# Reading an antibody interface with a Rieske domain

The starting design is an antibody Fv that sits against the loops and short strands of a Rieske domain-containing protein from Actinomycetes.

Target sequence: MLKELCPVDAVATGEAARFEFASAAGNAIAIALVHSESGNWYALEDRCSHGRFKLSDGFVDEETIECTRHGAVFDLATGDPRTLPATKPVKTYPTHVRSGSVFVELDAD

Starting design: VH: QVQLVESGGGVVQPGRSLRLSCAASGFTFSDDLMHWVRQTTGKGLEWVAIITHDGSDKYYADSVKGRLTISRDNSKNTLYLQMNSLRVEDTALYYCARVTFTGSRPNRQKVIWGQGTMVTVSS VL: DIQMTQSPSTLSASVGDRVTITCRASQSIDKFLAWYQQKPGKAPNLLIYKASNLQSGVPSRFSGSGSGTEFTLTISSLQPDDFATYYCQQYDGKYTFGQGTRVEIK

This is the structural model for those sequences.
């Protein structure tokens, strides 16, 4: 399911923003939309896999995002942990830019 | 004045056990990932074990798995290394360390080492 | 575990020399590499983090470069205080150290 998040100028490079939805099943979904320092767009589950902290509050780099509390670093493209203490990936969602807006693909369920 | 002070080193025979302690002060110990690192003249520096802030995850070098156990008591601001089935090659200066690298942010690097405690395993 | 190989193992140099130490990783570690300086009887001191970022209080004659599998620590003009042992350390996942490079007086 394709969901519009924001205009391309709403999140500056090196920044992230949180977006909240209800899934088709009524479950809450929180997305960290990341505009990397490399100029790419990424969407991840807005929760550090090692704790309950928001990844959208994290420090954004070229290809990574760092959780603020524990310093865990995740790969933006895959959600894989790069540095301890994280050892489990965070879920990622495909992003698309079209007509001046950023879209995310949510699960069909 | 961030401080890490190791203790509990000594001379022991192979196969015996030893428990190292590290007293932490000057920072919020319960927020930080902690390490044991050892050093010998032959192998230089070798990380030994890492424990997360709440103790929920622990990671070990392959050379020590099943023999050494890292733990922490956040109420006492103390890190531990339980050393069982000690071998001669475990002889080293053991450092307690607070080591966290947090991307490129200035002043977010948390790198403090203790003075070390010597462990000698010999017959 | 990711293996880190430093070269040279020992380096003789004079004050004022440009010193270059290299570190090679067994697989890509992106830029997740640190450099330490250690003097006898002392704990290691952090010099460089994330391959090229100078730690606060470290003199500007120290610099780091590289990414992926090849990394370099450079001292542009060696000073008496710089005779020490240098270690690289990767932190992509678990931590591993290089075997060290001892910089000695020629």
């Amino acid at each position: 399911m394709l969901k519009e998040l924001c205009p391309v100028d709403a999140v500056a490079t090196g920044e992230a923003a949180r977006f909240e939805f209800a899934s088709a099943a009524g479950n809450a979904i929180a997305i960290a939309l990341v505009h990397s320092e490399s100029g790419n767009w990424y969407a991840l589950e807005d929760r550090c896999s090692h704790g309950r902290f928001k990844l959208s509050d994290g420090f954004v780099d070229e290809e990574t995002i760092e959780c603020t509390r524990h310093g865990a670093v995740f790969d933006l493209a895959t959600g894989d942990p790069r540095t301890l203490p994280a050892t489990k990936p965070v879920k990622t969602y495909p992003t698309h830019v079209r007509s001046g807006s950023v879209f995310v693909e949510l699960d069909a369920d | 004045q961030v401080q890490l002070v190791e203790s509990g080193g000594g001379v022991v025979q192979p196969g015996r056990s030893l428990r190292l302690s590290c007293a932490a002060s000057g920072f919020t110990f319960s927020d930080d990932l902690m390490h044991w690192v050892r050093q010998t003249t032959g192998k230089g520096l070798e990380w030994v074990a890492i424990i997360t802030h709440d103790g929920s995850d622990k990671y070990y070098a392959d050379s020590v798995k099943g023999r050494l156990t890292i733990s922490r008591d956040n109420s006492k601001n103390t890190l531990y290394l339980q050393m069982n089935s000690l071998r001669v090659e475990d002889t080293a200066l053991y450092y307690c360390a607070r080591v966290t690298f947090t991307g490129s942010r200035p002043n977010r690097q948390k790198v403090i080492w203790g003075q070390g405690t010597m462990v000698t395993v010999s017959s | 575990d990711i293996q880190m190989t430093q070269s040279p193992s020992t380096l003789s140099a004079s004050v004022g020399d440009r010193v270059t130490i290299t570190c090679r990783a067994s697989q890509s570690i992106d830029k997740f590499l640190a450099w330490y300086q250690q003097k006898p009887g002392k704990a290691p001191n952090l010099l460089i983090y994330k391959a090229s970022n100078l730690q606060s209080g470290v003199p500007s004659r120290f610099s780091g470069s590289g990414s992926g599998t090849e990394f370099t620590l450079t001292i542009s003009s060696l000073q008496p205080d710089d005779f020490a042992t240098y270690y690289c350390q990767q932190y992509d996942g678990k931590y591993t150290f290089g075997q060290g490079t001892r910089v000695e007086i020629k």

Binder residues carry the prefix VH or VL and are numbered sequentially along each chain; unprefixed residues belong to the target. CDR-H1 and CDR-H2 meet target R69, H70, L84, P85 and T87. CDR-H3 lies along F59, D61, E66, T68 and G71, while VL touches D61, R82 and T83. All structures and binding effects here are computed, and none is measured. Each mutant is made from, and compared with, the best design so far, called the incumbent.

## The rim from CDR-H2 to CDR-L1

What does VH I50F do in CDR-H2?

Result: predicted affinity is much higher. Isoleucine touches only target L84, whereas phenylalanine also reaches P85, so the broad ring probably covers this nonpolar patch better. VH L33 moves from L84 to H70, which VH T100 also picks up, and VL D30 loses its salt bridge to R82. This mutant becomes the incumbent.

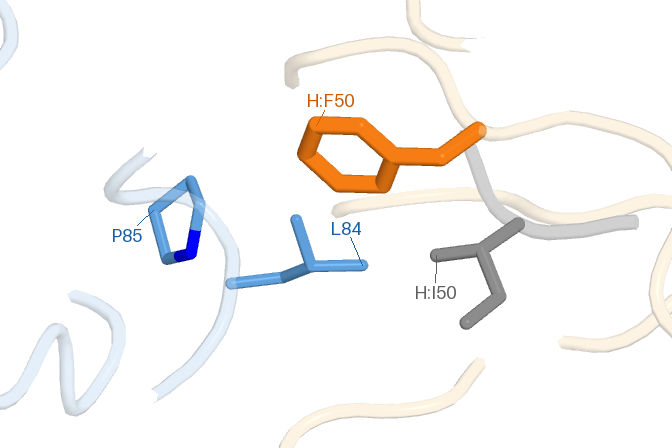
VH I50F beside target L84 and P85, with the old side chain gray, the new one orange and target residues blue. Throughout, dashed lines are the polar contacts of just the one model drawn; the description keeps to bonds found in a majority of the models.

What if VH D31S and VL D30N remove an acid from each CDR1?

Result: the pair is predicted to be neutral. VH S31 gives up the salt bridge to target R69 but keeps the backbone hydrogen bond to H70. VL position 30, which was only grazing R82, now hydrogen-bonds to E63. Loss and gain may cancel, and the incumbent stays.

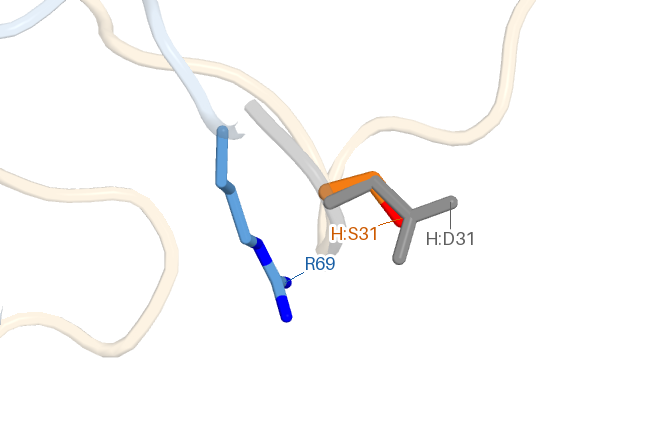
VH D31S beside target R69.

How does VL D30N fare alongside VH P106E in CDR-H3?

Result: this mutant comes out ahead in the prediction. VL N30 again bonds to target E63, which an amide should suit better than an acid. VH position 106 has no stable contact either way, but its loop adjusts: VH F101 settles on H70 and G71, while VH T100 leaves H70 and VH G103 loses its backbone bond to E66. VH Y59 also gains a hydrogen bond to T87. Neither mutation can claim the credit alone, and both are carried forward.

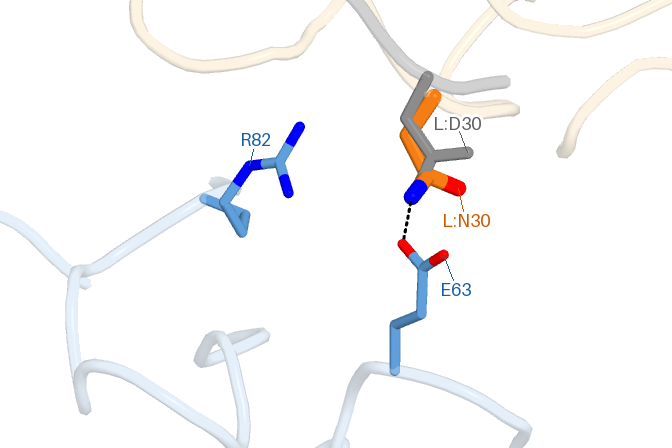
VL D30N with target E63 and R82.

What happens on restoring isoleucine with VH F50I?

Result: predicted affinity is lower. The side chain keeps target L84 and lets go of P85, supporting the idea that the ring helps by spanning both. Phenylalanine stays.

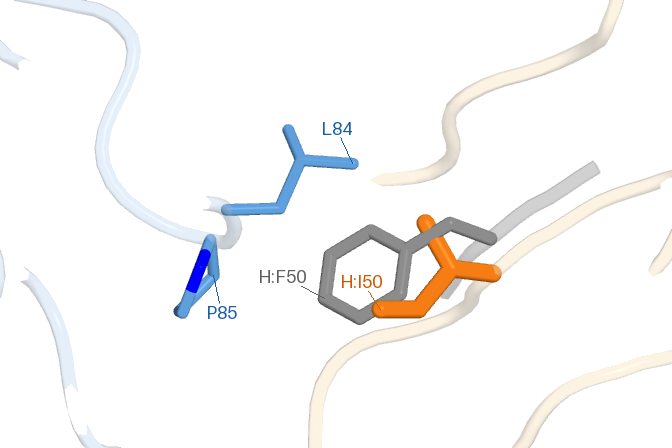
VH F50I beside target L84 and P85.

What about VH D31S, VH G103E, VH Q109R and VL Y95I together?

Result: the combination outperforms the incumbent in silico. VH S31 adds a hydrogen bond to target R69, which the incumbent's aspartate no longer engages, and keeps the backbone bond to H70. VH position 103 only brushes F59 before and after, VH position 109 has no lasting contact, and VL I95 loses the tyrosine's packing on L84. The serine offers the visible gain, but its effect is not isolated. All four mutations enter the incumbent.

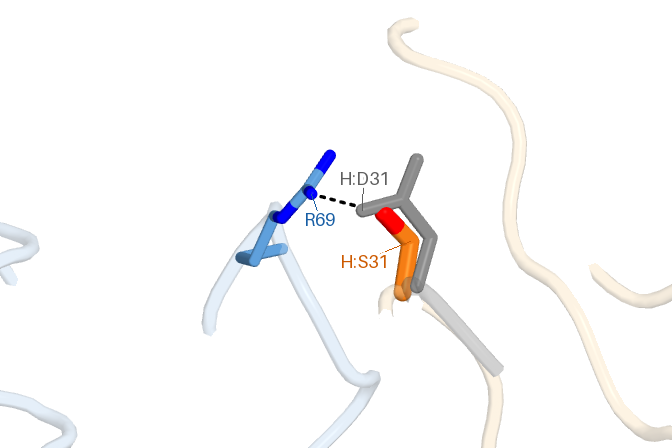
VH D31S next to target R69.

## The light-chain face and the heavy-chain loops

What does a larger ring do in CDR-L3, with VL Y91W?

Result: the predicted effect is strongly negative. Tryptophan rests on target T83 as tyrosine does, but VH L33 loses P85. The extra bulk may disturb the neighbouring packing, although the contacts explain little of so large a drop. Tyrosine stays.

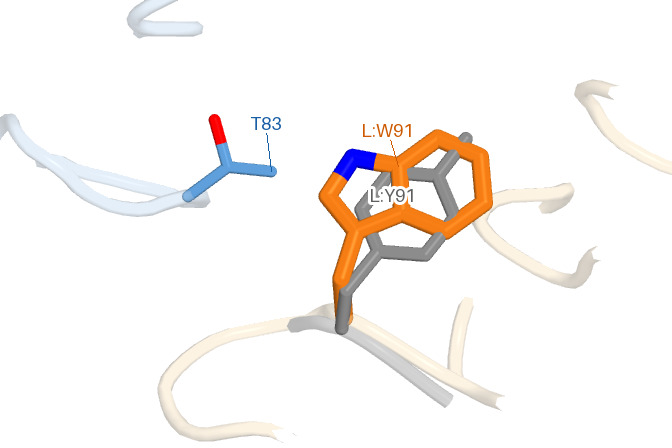
VL Y91W beside target T83.

How does the Fv respond to VH S31D, VH R105I, VH R108K and VL N30T?

Result: it falls far behind in the prediction, and the pose shifts. VH R105 had packed on target F59 and bonded to the V60 backbone. VH R108 had packed on F59 and T68, formed a salt bridge with E66 and bonded to the C67 and T68 backbone. Neither replacement holds a stable contact, and VH F101 leaves H70 and G71.

VH D31 gains salt bridges to R52 and R69, VL T30 bonds to R82 in place of E63, and VH T102 bonds to E66 and T68. These apparently cannot compensate, so the incumbent stands.

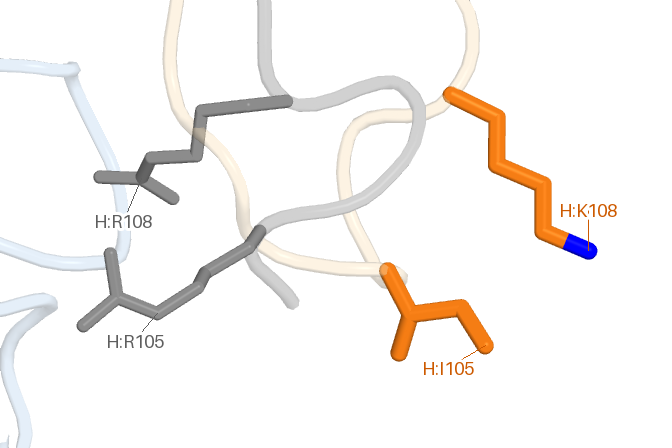
VH R108K and VH R105I, with the old binder laid onto the new pose and no target residue close enough to draw.

What if the aromatic ring changes places, through VH L33F and VH F50L?

Result: predicted affinity is much lower. VH F33 touches target H70 and P85 just as leucine does, but VH L50 reaches only L84. VH S31 and VH H53 both lose H70. A ring at VH 33 may crowd that histidine's other partners, though the two mutations cannot be separated. Neither is kept.

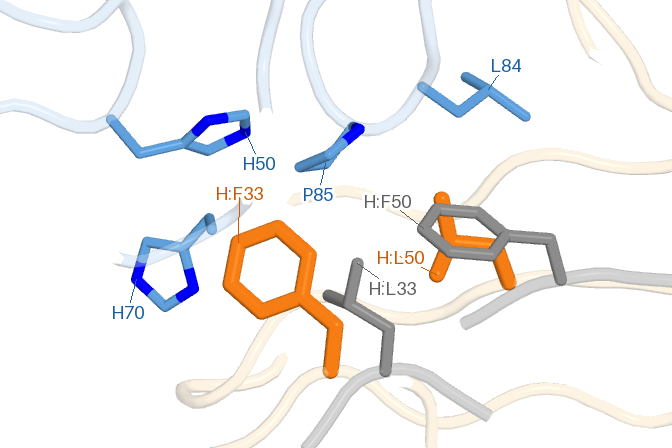
VH L33F and VH F50L with target H50, H70, L84 and P85.

What does VL F32N do in CDR-L1?

Result: it is predicted to be deleterious. Phenylalanine lies across target V73, R82 and T83, while asparagine retains only T83. A small polar group probably cannot cover the valine and arginine as a flat ring does. VL F32 stays.

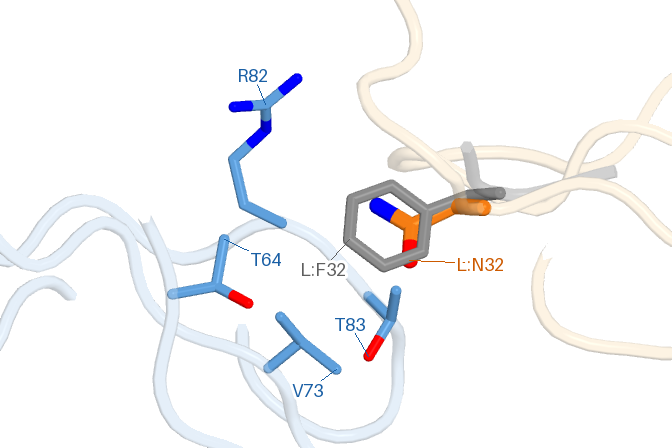
VL F32N with target T64, V73, R82 and T83.

What follows from VH S104G and VL G93E, one in each CDR3?

Result: the mutant underperforms badly in silico, and no reliable pose emerges. In the incumbent, VH S104 only skims target F59, while VL G93 makes a backbone-to-backbone hydrogen bond with R82. Glutamate might obstruct that close approach, or the new glycine might loosen CDR-H3. Both mutations are dropped.

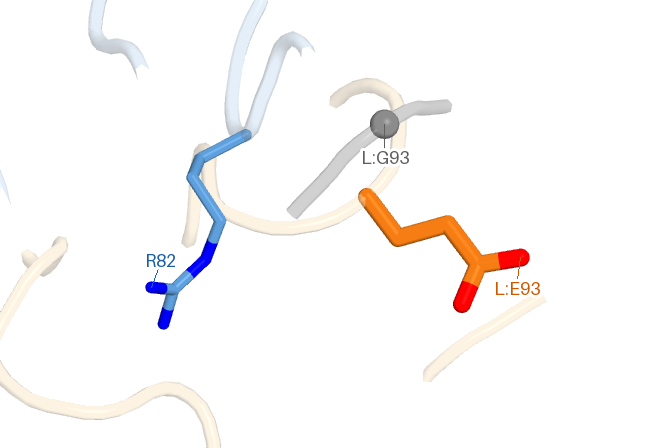
VL G93E beside target R82.

How about removing just a hydroxyl, with VL Y91F?

Result: the predicted effect is negative. The ring still meets target T83, while VL K50 switches its salt bridge from D61 to E66. No bond from the hydroxyl to the target is evident, so its role may be indirect. With both a larger and a smaller ring behind it, tyrosine remains.

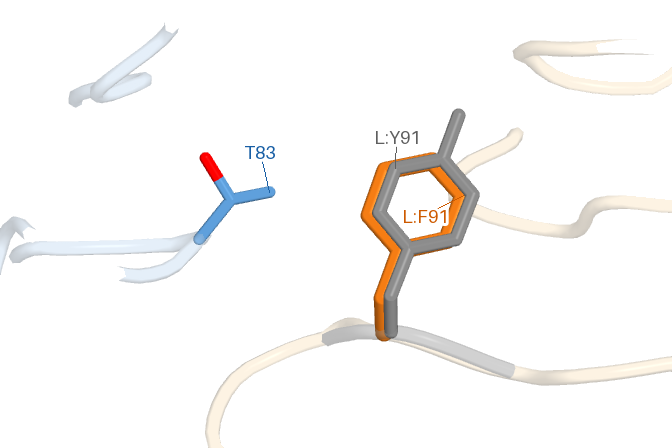
VL Y91F next to target T83.

What comes of combining VH Y59R, VL I29Y, VL F32W and VL Y91K?

Result: predicted affinity drops sharply, and the Fv cannot be placed with confidence. The mutations alter VH Y59 on target L84 and T87, VL F32 on V73, R82 and T83, VL Y91 on T83, and VL I29 at the fringe of R82. Added bulk and charge at packing sites are plausible causes, but no single one can be blamed. The incumbent holds.

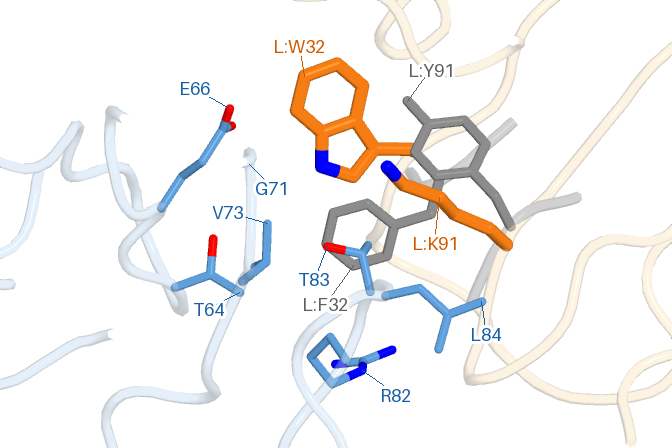
VL F32W and VL Y91K, laid onto the earlier design's pose, with target T64, E66, G71, V73, R82, T83 and L84.

## CDR-H3 and the surfaces around H70 and T87

What does VH R108K do on its own?

Result: it is predicted to be highly deleterious. Lysine keeps the charge but none of arginine's contacts with target F59, E66, C67 and T68. VH N107 steps in at E66 and C67, and VH E103 meets R69, yet VH S31, VH L33 and VH H53 all lose H70. The flat guanidinium group, able to donate several hydrogen bonds at once, seems essential here. This mutation could also explain much of the earlier decline in which it took part. Arginine stays.

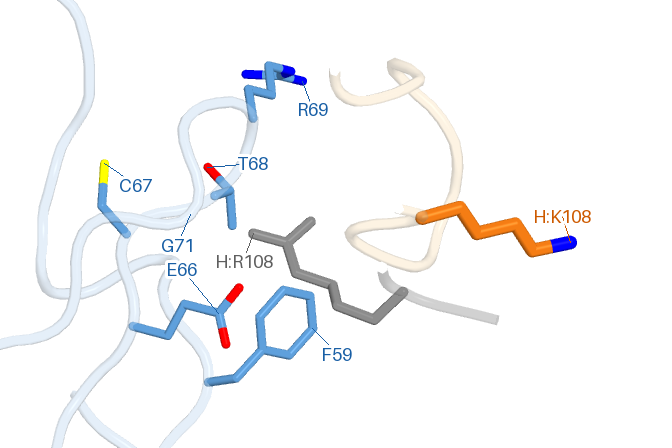
VH R108K with target F59, E66, C67, T68, R69 and G71.

What happens with two new aspartates, VH Y59D and VH E103D?

Result: predicted affinity is about the same. VH position 59 loses target L84 and T87, but VH F50 and VH D57 take up T87, perhaps making up the difference. VH position 103 still only grazes F59, and VH L33 leaves H70. The incumbent is unchanged.

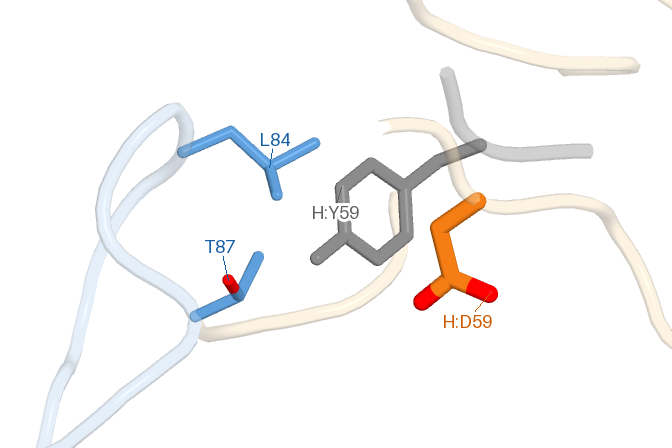
VH Y59D with target L84 and T87.

And what of two isoleucines, VH L33I and VL Y91I?

Result: the mutant comes out behind in the prediction. VH I33 keeps target P85 but loses H70, as do VH S31 and VH H53. VL I91 still touches T83, though VL K50 loses D61. New contacts from VH D57 to T87 and K88 apparently fall short. Either mutation could be responsible, and neither is kept.

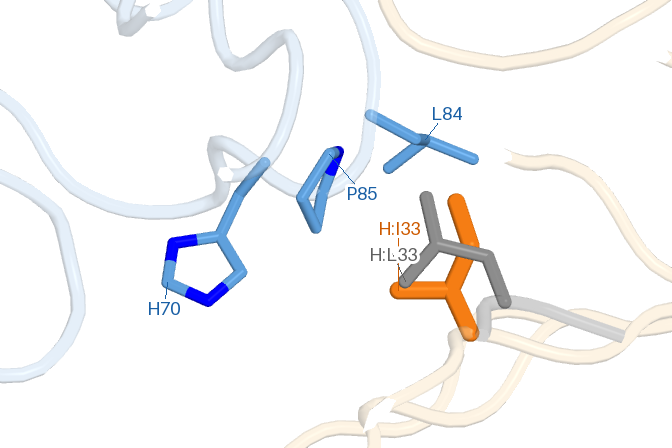
VH L33I with target H70, L84 and P85.

## The whole interface

The best design carries VH D31S, I50F, G103E, P106E and Q109R, with VL D30N and Y95I. Its predicted affinity is much higher than that of the start, and its interface is modelled with confidence.

Final design: VH: QVQLVESGGGVVQPGRSLRLSCAASGFTFSSDLMHWVRQTTGKGLEWVAFITHDGSDKYYADSVKGRLTISRDNSKNTLYLQMNSLRVEDTALYYCARVTFTESRENRRKVIWGQGTMVTVSS VL: DIQMTQSPSTLSASVGDRVTITCRASQSINKFLAWYQQKPGKAPNLLIYKASNLQSGVPSRFSGSGSGTEFTLTISSLQPDDFATYYCQQYDGKITFGQGTRVEIK

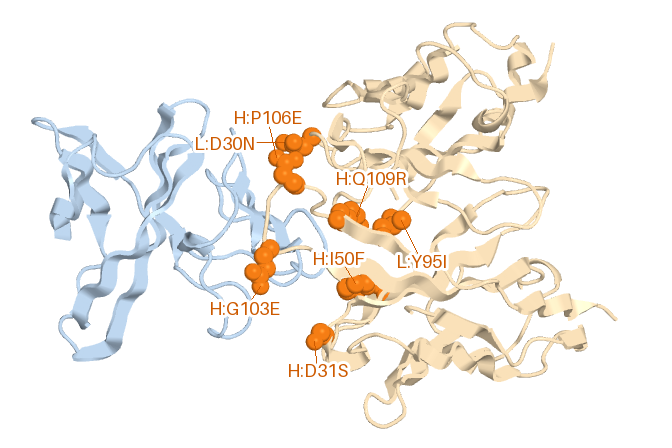
The final complex, with the target pale blue, the binder pale orange and side chains that differ from the start as orange spheres.

What does this target want? The predictions most clearly favor arginine at VH 108, reaching target E66 and the C67–T68 backbone, and phenylalanine at VH 50, spanning L84 and P85. They also favor a flat ring at VL 32 over V73, R82 and T83, and specifically tyrosine at VL 91.

With less direct support, they favor keeping leucine at VH 33 among the partners of H70, arginine at VH 105 against F59, and glycine at VL 93 beside R82. Small neutral polar residues at VH 31 and VL 30 appear to suit R69 and E63, while VH 59 and VH 103 seem more tolerant.

The predictions argue against lysine at VH 108, smaller side chains at VH 50 or VL 32, and extra bulk at VL 91. New salt bridges at the rim are not expected to make up for disrupted central contacts.